Researcher: The target is the Pcc1-like subunit of the KEOPS complex from a Thermoplasmata archaeon. The site is a helical face and the strand beside it, and the binder is an antibody Fv, numbered sequentially along each chain.

Target: MHRASVVIESERSDVIYNAIKQETAPRANVSIDFDGKSLKLEISSENATNLRAALNSFLKWADLVDKIGDVVNGETVS

Starting Fv: VH: EVQLQQSGPELVQPGASVKISCKTSGYSFTSGWMHWVKQSHGKSLEWIGGIYPHFSVQSYKQSFKDKATLTVDKSSSTAYMELNSLTSEDSAVYYCATEDFDYWGQGTLVTVSA VL: DILLTQSPAILSVSPGERVSFSCRASQSINDEFHWFQQRINGSPRLLIEYVSSLASGIPSRFSGSGSGTDFTLTINSVESEDIADYYCQQIDGYPVTFGSGTKLEIK

Co-folded model of the target and the binder:
Amino acid sequence: MHRASVVIESERSDVIYNAIKQETAPRANVSIDFDGKSLKLEISSENATNLRAALNSFLKWADLVDKIGDVVNGETVS
Amino acid sequence: EVQLQQSGPELVQPGASVKISCKTSGYSFTSGWMHWVKQSHGKSLEWIGGIYPHFSVQSYKQSFKDKATLTVDKSSSTAYMELNSLTSEDSAVYYCATEDFDYWGQGTLVTVSA
Amino acid sequence: DILLTQSPAILSVSPGERVSFSCRASQSINDEFHWFQQRINGSPRLLIEYVSSLASGIPSRFSGSGSGTDFTLTINSVESEDIADYYCQQIDGYPVTFGSGTKLEIK
């Protein structure tokens, strides 16, 4: 069993949570919790490849949402 | 042109710590994992871990979890790896590499004196 | 962990010969499988990405093939500049792992 636990903190954590909360990975177990300040992603899979794919998919999506928020607020995306 | 420039060689005593830097340019530093790799003398490459800079999310190989600490400075596009409690087994060349391993730093030699 | 086993440890060939490097994985890998060259005192250099795609700037004498657990790097006509160590890698799953390497020598 392969596992990952990630905590994401952003001033846009609520927007990120709403963008990703209903997404699932059919080959991994994904739990997404939001406590009002931070997101917690918990991912598990019997297959290391499926764990990596799910983790990267969710991280890259969260990153995109956060950076889109920076552009809307007049900040430079890098 | 993508470049990864690592800090220079280190000669350190057992029990000390060392912090290696990897300054990047020519690509979007925050949008992909930065990896760190160990190469002991004349031997294979061993992945230490990676860091996703935008959120400072780390992933470590289990054997390095208590040895290495990965951090970033997003404003300078620089990644860091700190190795603690050094022993002779930590003597190696250490590399940083981009997410797809298509660009590598020049390597940093760490020598732990006996 | 996905173990990558490279064989042989050393290949010794004459210039112009065709040579193949073998890498076997302990479990099936999709396509996040890559080959690297490392010359003496150099950093690893990406040769082949995604099993069979030449990386930027790599001569066409290099090719890659394979699937599942068995992968091959081929140099169809070895040149003296190809003296190096060659490593396979998977990044399908964490931890990222590398093979133990095959040293190419020119007779």

Modeller: All structures and outcomes here are model predictions, with no experimental test behind them. Each trial is compared with the parent, the best design so far.

Researcher: Is heavy-chain T30→S + light-chain N30→H predicted to favour binding?

Modeller: It looks neutral, so the parent stays. Serine keeps threonine's hydroxyl and its hydrogen bond to target K67. Neither light-chain residue makes steady contact.

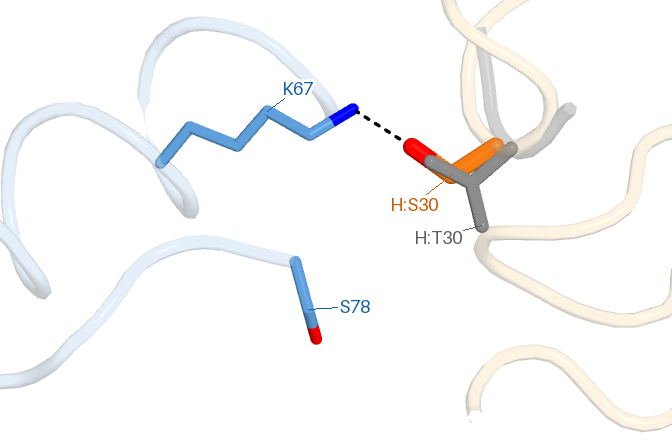
Heavy-chain T30→S near target K67 and S78, with the old side chain gray, the new orange and target residues blue. Throughout, dashed lines are the polar contacts of just the one model drawn; the text goes by what most predictions agree on, which may be fewer bonds.

Researcher: Does heavy-chain V57→N + light-chain G93→L retain, exceed or fall short of the parent's predicted binding?

Modeller: It falls far short, with no reliable pose. V57 rests against target V6 and L59, a hydrophobic patch probably ill suited to asparagine. Leucine also adds bulk where glycine grazes target A48, T49 and R52.

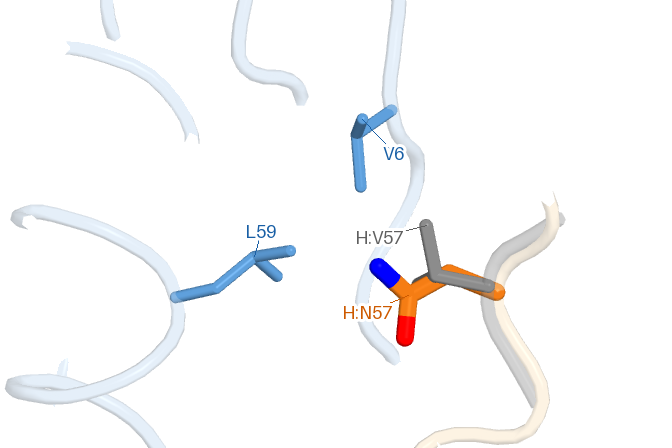
Heavy-chain V57→N overlaid on the parent's pose, with target V6 and L59.

Researcher: If I introduce heavy-chain S31→T + E99→P, does predicted binding go down?

Modeller: Yes, sharply, and the placement becomes uncertain. In the parent, S31 hydrogen-bonds to target K60 and K67, and E99 forms a salt bridge with K60. Proline removes that charge and may distort the loop.

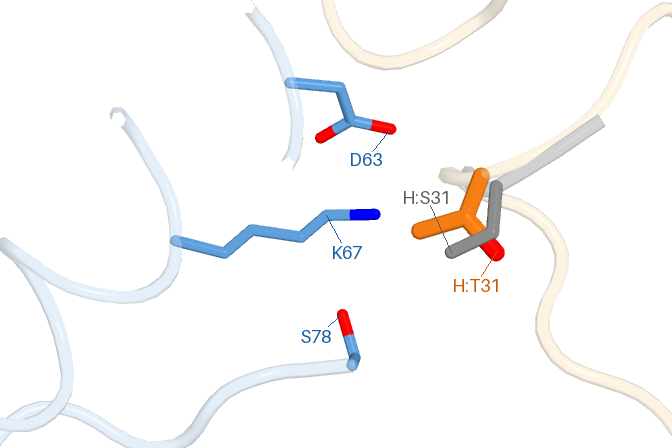
Heavy-chain S31→T overlaid on the parent's pose, with target D63 and K67.

Researcher: Does light-chain E32→P + Y94→F give better predicted affinity?

Modeller: No, about equal. The salt bridge from E32 to target R52 disappears, and ring 94 loosens against R52. New hydrogen bonds, from light-chain D92 to target T49 and the G93 backbone to R52, may compensate.

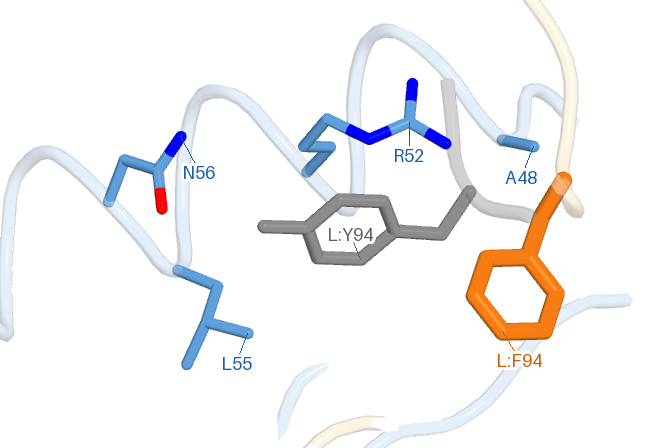
Light-chain Y94→F near target A48, R52, L55 and N56.

Researcher: Suppose we introduce heavy-chain G32→S + light-chain Y94→F. What happens?

Modeller: Binding is predicted to improve, and this becomes the parent. S32 makes no steady contact, and F94 trades packing on target R52 for a brush with A48. Heavy-chain S31 exchanges its backbone bond to target K60 for a hydrogen bond to D63. These contacts don't clearly explain the gain.

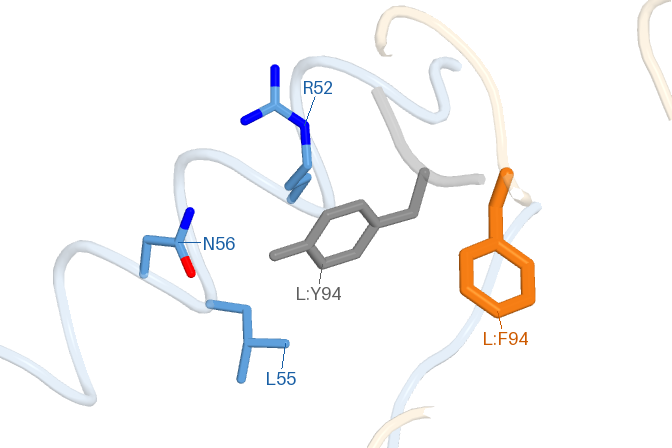
Light-chain Y94→F near target R52, L55 and N56.

Researcher: Is heavy-chain Q58→K + light-chain P95→D favourable in the model?

Modeller: Yes, and both carry forward into the new parent. Neither position contacts the target steadily, so the effect is probably indirect. Light-chain F94 now lies against target R52 and L55, and light-chain N30 replaces D92 in hydrogen-bonding to T49. Replacing proline may let the loop settle differently.

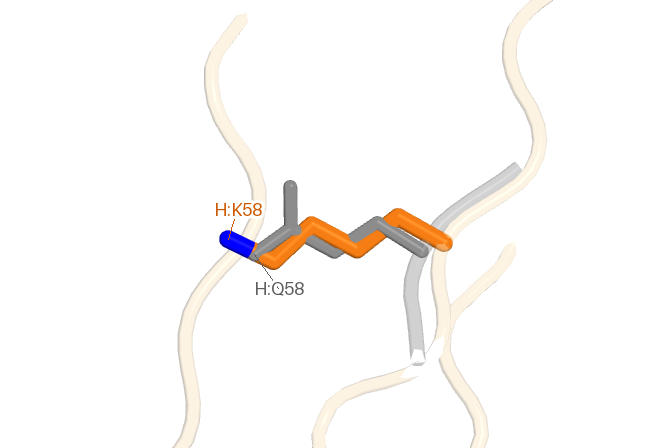
Heavy-chain Q58→K, with no target residue close enough to draw.

Researcher: How does heavy-chain T30→N + S31→G compare with the parent?

Modeller: Its predicted binding falls short. Both hydroxyls go, along with their hydrogen bonds to target K67 and that of S31 to D63. Heavy-chain Y52 and H54 also lose packing, suggesting these small residues help seat the rings.

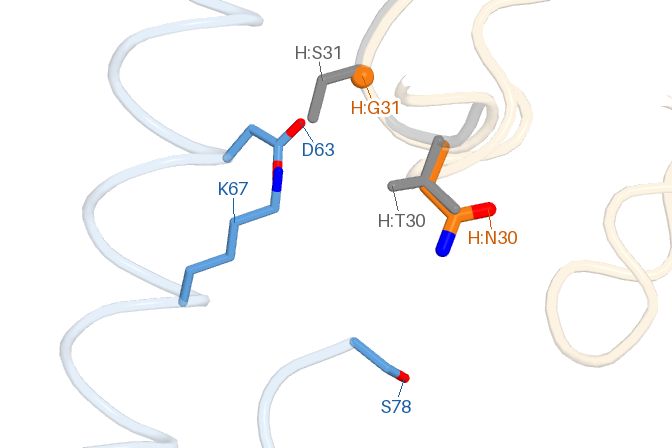
Heavy-chain T30→N + S31→G near target D63 and K67.

Researcher: With heavy-chain S28→P + Y52→S, does modelled binding drop?

Modeller: Yes, steeply, leaving no dependable pose. S28 only skims target K67, but Y52 lies across K60 and D63 and hydrogen-bonds to D63. Serine probably cannot fill that space, though proline may contribute.

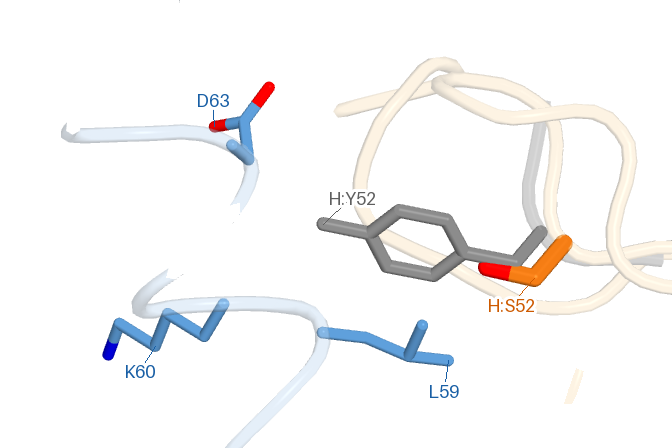
Heavy-chain Y52→S overlaid on the parent's pose, with target L59, K60 and D63.

Researcher: Does light-chain D92→G + G93→D raise predicted affinity?

Modeller: No, it is poorer. The backbone bond to target R52 moves from position 93 to 92, and D93 reaches target H2 and A48. Heavy-chain V57 loses its packing on L59, perhaps outweighing those additions.

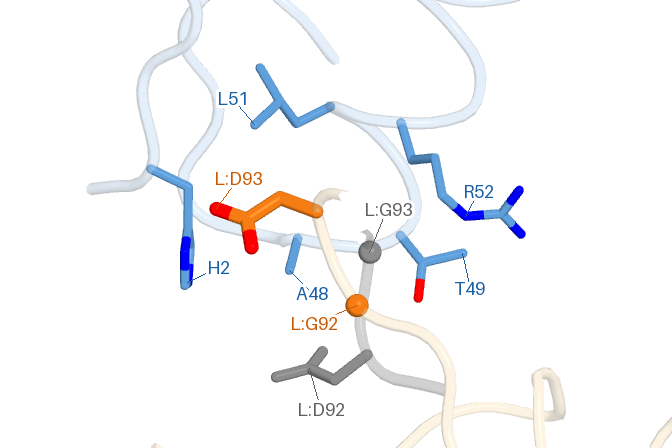
Light-chain D92→G + G93→D near target H2, A48 and R52.

Researcher: What would heavy-chain S31→P + light-chain E32→K do?

Modeller: Predicted binding weakens greatly. Proline gives up serine's bonds to target D63 and K67, making only a backbone bond to K60. Lysine loses the salt bridge and puts positive charge near target R52, which probably repels it.

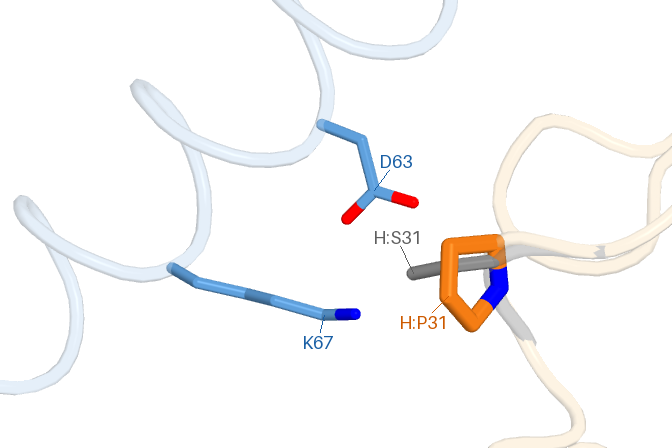
Heavy-chain S31→P near target D63 and K67.

Researcher: Is heavy-chain F55→N + light-chain E32→N expected to help binding?

Modeller: No, it is predicted to be very unfavourable, with no trustworthy pose. F55 covers target I8, A62 and D63, a partly hydrophobic surface that small, polar asparagine probably fills badly. The charge pairing with target R52 goes too.

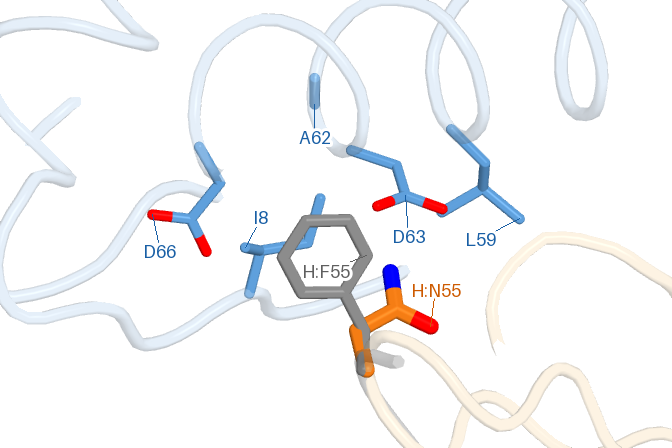
Heavy-chain F55→N overlaid on the parent's pose, with target I8, A62 and D63.

Researcher: Where does light-chain N30→R + G93→L stand against the parent?

Modeller: It falls short in predicted binding. Arginine trades the bond to target T49 for packing on N47. Leucine reaches target A4 and L51 but loses the backbone bond to R52. Light-chain F94 leaves R52 and heavy-chain V57 leaves L59, so the bulk may disturb the fit.

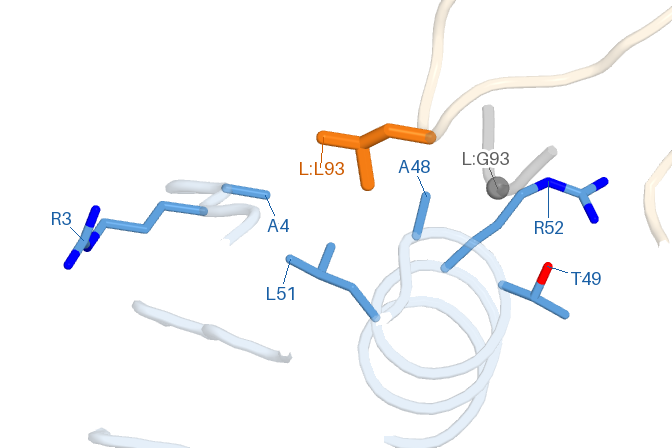
Light-chain G93→L near target A4, L51 and R52.

Researcher: If I make heavy-chain S31→I + light-chain E32→Y, does predicted binding decline?

Modeller: Yes, severely, and the pose is unresolved. Isoleucine cannot supply serine's hydrogen bonds to target D63 and K67, and tyrosine has no charge to pair with R52.

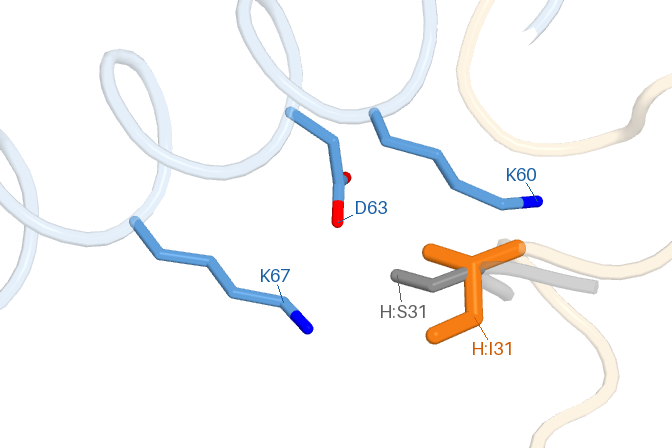
Heavy-chain S31→I near target K60, D63 and K67.

Researcher: Does light-chain E32→W + F94→E improve modelled affinity?

Modeller: No, it is lower. Tryptophan leans on target T49 instead of pairing with R52. E94 hydrogen-bonds to target H2 and R52, but the ring's packing on R52 and L55 is gone. Polar contacts apparently don't repay these losses.

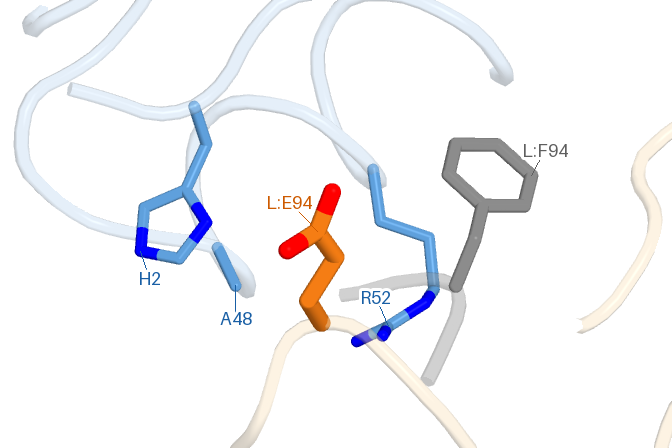
Light-chain F94→E near target H2, A48 and R52, with the parent overlaid on the new pose.

Researcher: Suppose we try light-chain I91→E + F94→L?

Modeller: Binding is expected to weaken. Glutamate, like isoleucine, only grazes target R52 and forms no salt bridge. Leucine loses the packing on R52 and L55, suggesting that a flat ring fits there better.

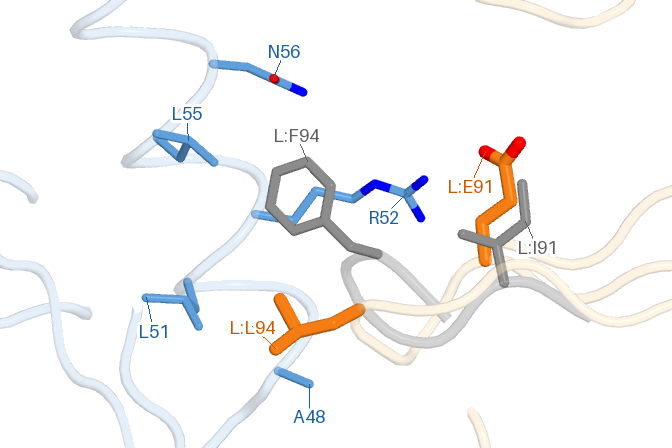
Light-chain I91→E + F94→L near target R52 and L55.

Researcher: Is light-chain E32→D + D92→Y a favourable change?

Modeller: No, the prediction is unfavourable. D32 keeps the salt bridge to target R52 and bonds to T49, while Y92 packs against A48, which aspartate only brushed. Yet heavy-chain V57 again loses L59, a possible cause.

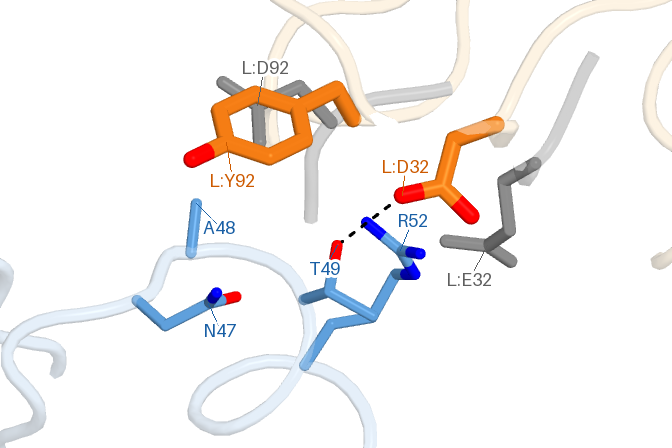
Light-chain E32→D + D92→Y near target A48, T49 and R52.

Researcher: Does heavy-chain Y52→R + light-chain F94→S match the parent's predicted binding?

Modeller: It falls short. Replacing tyrosine's contacts, arginine packs on target L59 and forms a salt bridge with D63, while serine gives up the packing on R52 and L55. The pose shifts, and heavy-chain T30 and S31 lose their hydrogen bonds.

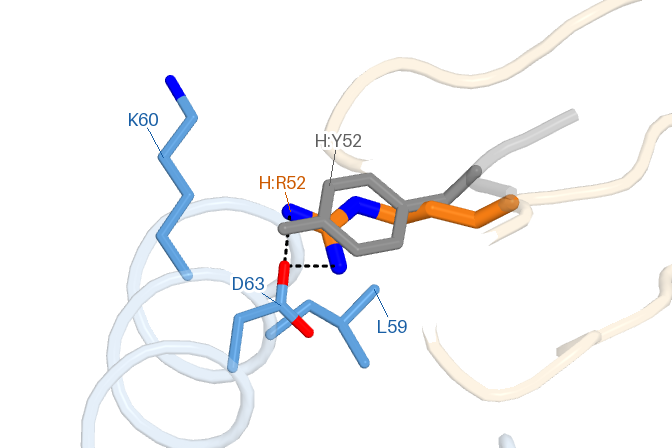
Heavy-chain Y52→R near target L59, K60 and D63.

Researcher: With heavy-chain S31→T + light-chain E32→I, does predicted binding go down?

Modeller: Yes, by a lot. Threonine keeps a hydroxyl but loses the bonds to target D63 and K67, perhaps because its methyl crowds the site. Heavy-chain T30, Y52 and H54 lose contacts too. Isoleucine swaps the R52 salt bridge for packing on T49.

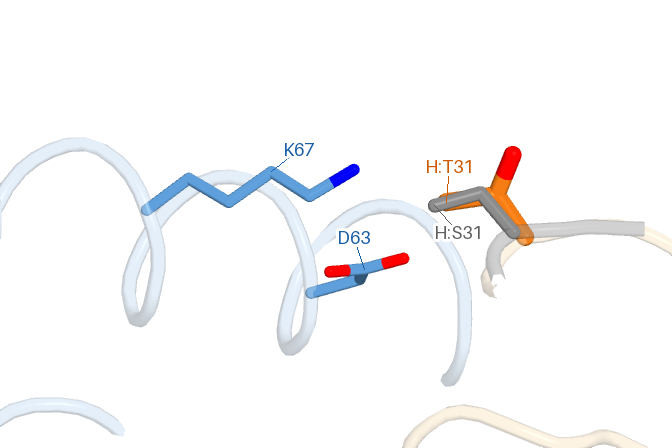
Heavy-chain S31→T near target D63 and K67.

Researcher: Which design is best overall?

Modeller: The one carrying heavy-chain G32→S + Q58→K and light-chain Y94→F + P95→D. It is predicted to bind far better than the start, with moderate confidence in its interface.

Final Fv: VH: EVQLQQSGPELVQPGASVKISCKTSGYSFTSSWMHWVKQSHGKSLEWIGGIYPHFSVKSYKQSFKDKATLTVDKSSSTAYMELNSLTSEDSAVYYCATEDFDYWGQGTLVTVSA VL: DILLTQSPAILSVSPGERVSFSCRASQSINDEFHWFQQRINGSPRLLIEYVSSLASGIPSRFSGSGSGTDFTLTINSVESEDIADYYCQQIDGFDVTFGSGTKLEIK

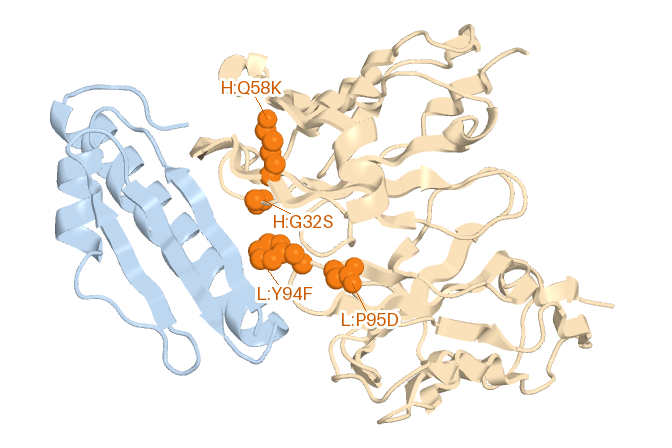
The final complex, target pale blue and binder pale orange, with side chains that differ from the start as orange spheres.

Researcher: What does this target want from a binder?

Modeller: Substitutions came in pairs, so individual roles are inferred. On the heavy chain, the predictions favour small hydroxyl residues at 30 and 31 facing target K67 and D63, particularly serine at 31. They favour aromatic Y52 and F55 over target K60, D63 and I8, and hydrophobic V57 against V6 and L59. E99 pairs with target K60, while W33 and H54, never varied, hydrogen-bond to N56 and D66.

On the light chain, they favour a ring at 94 against target R52 and L55, glycine at 93, and N30 bonding to T49. Glutamate at 32 suits R52, although one variant loses it without predicted cost.

Avoid small polar replacements for the packing residues, bulk at heavy-chain 31 or light-chain 93, positive charge facing R52, and new peripheral contacts that come at the expense of packing on L59.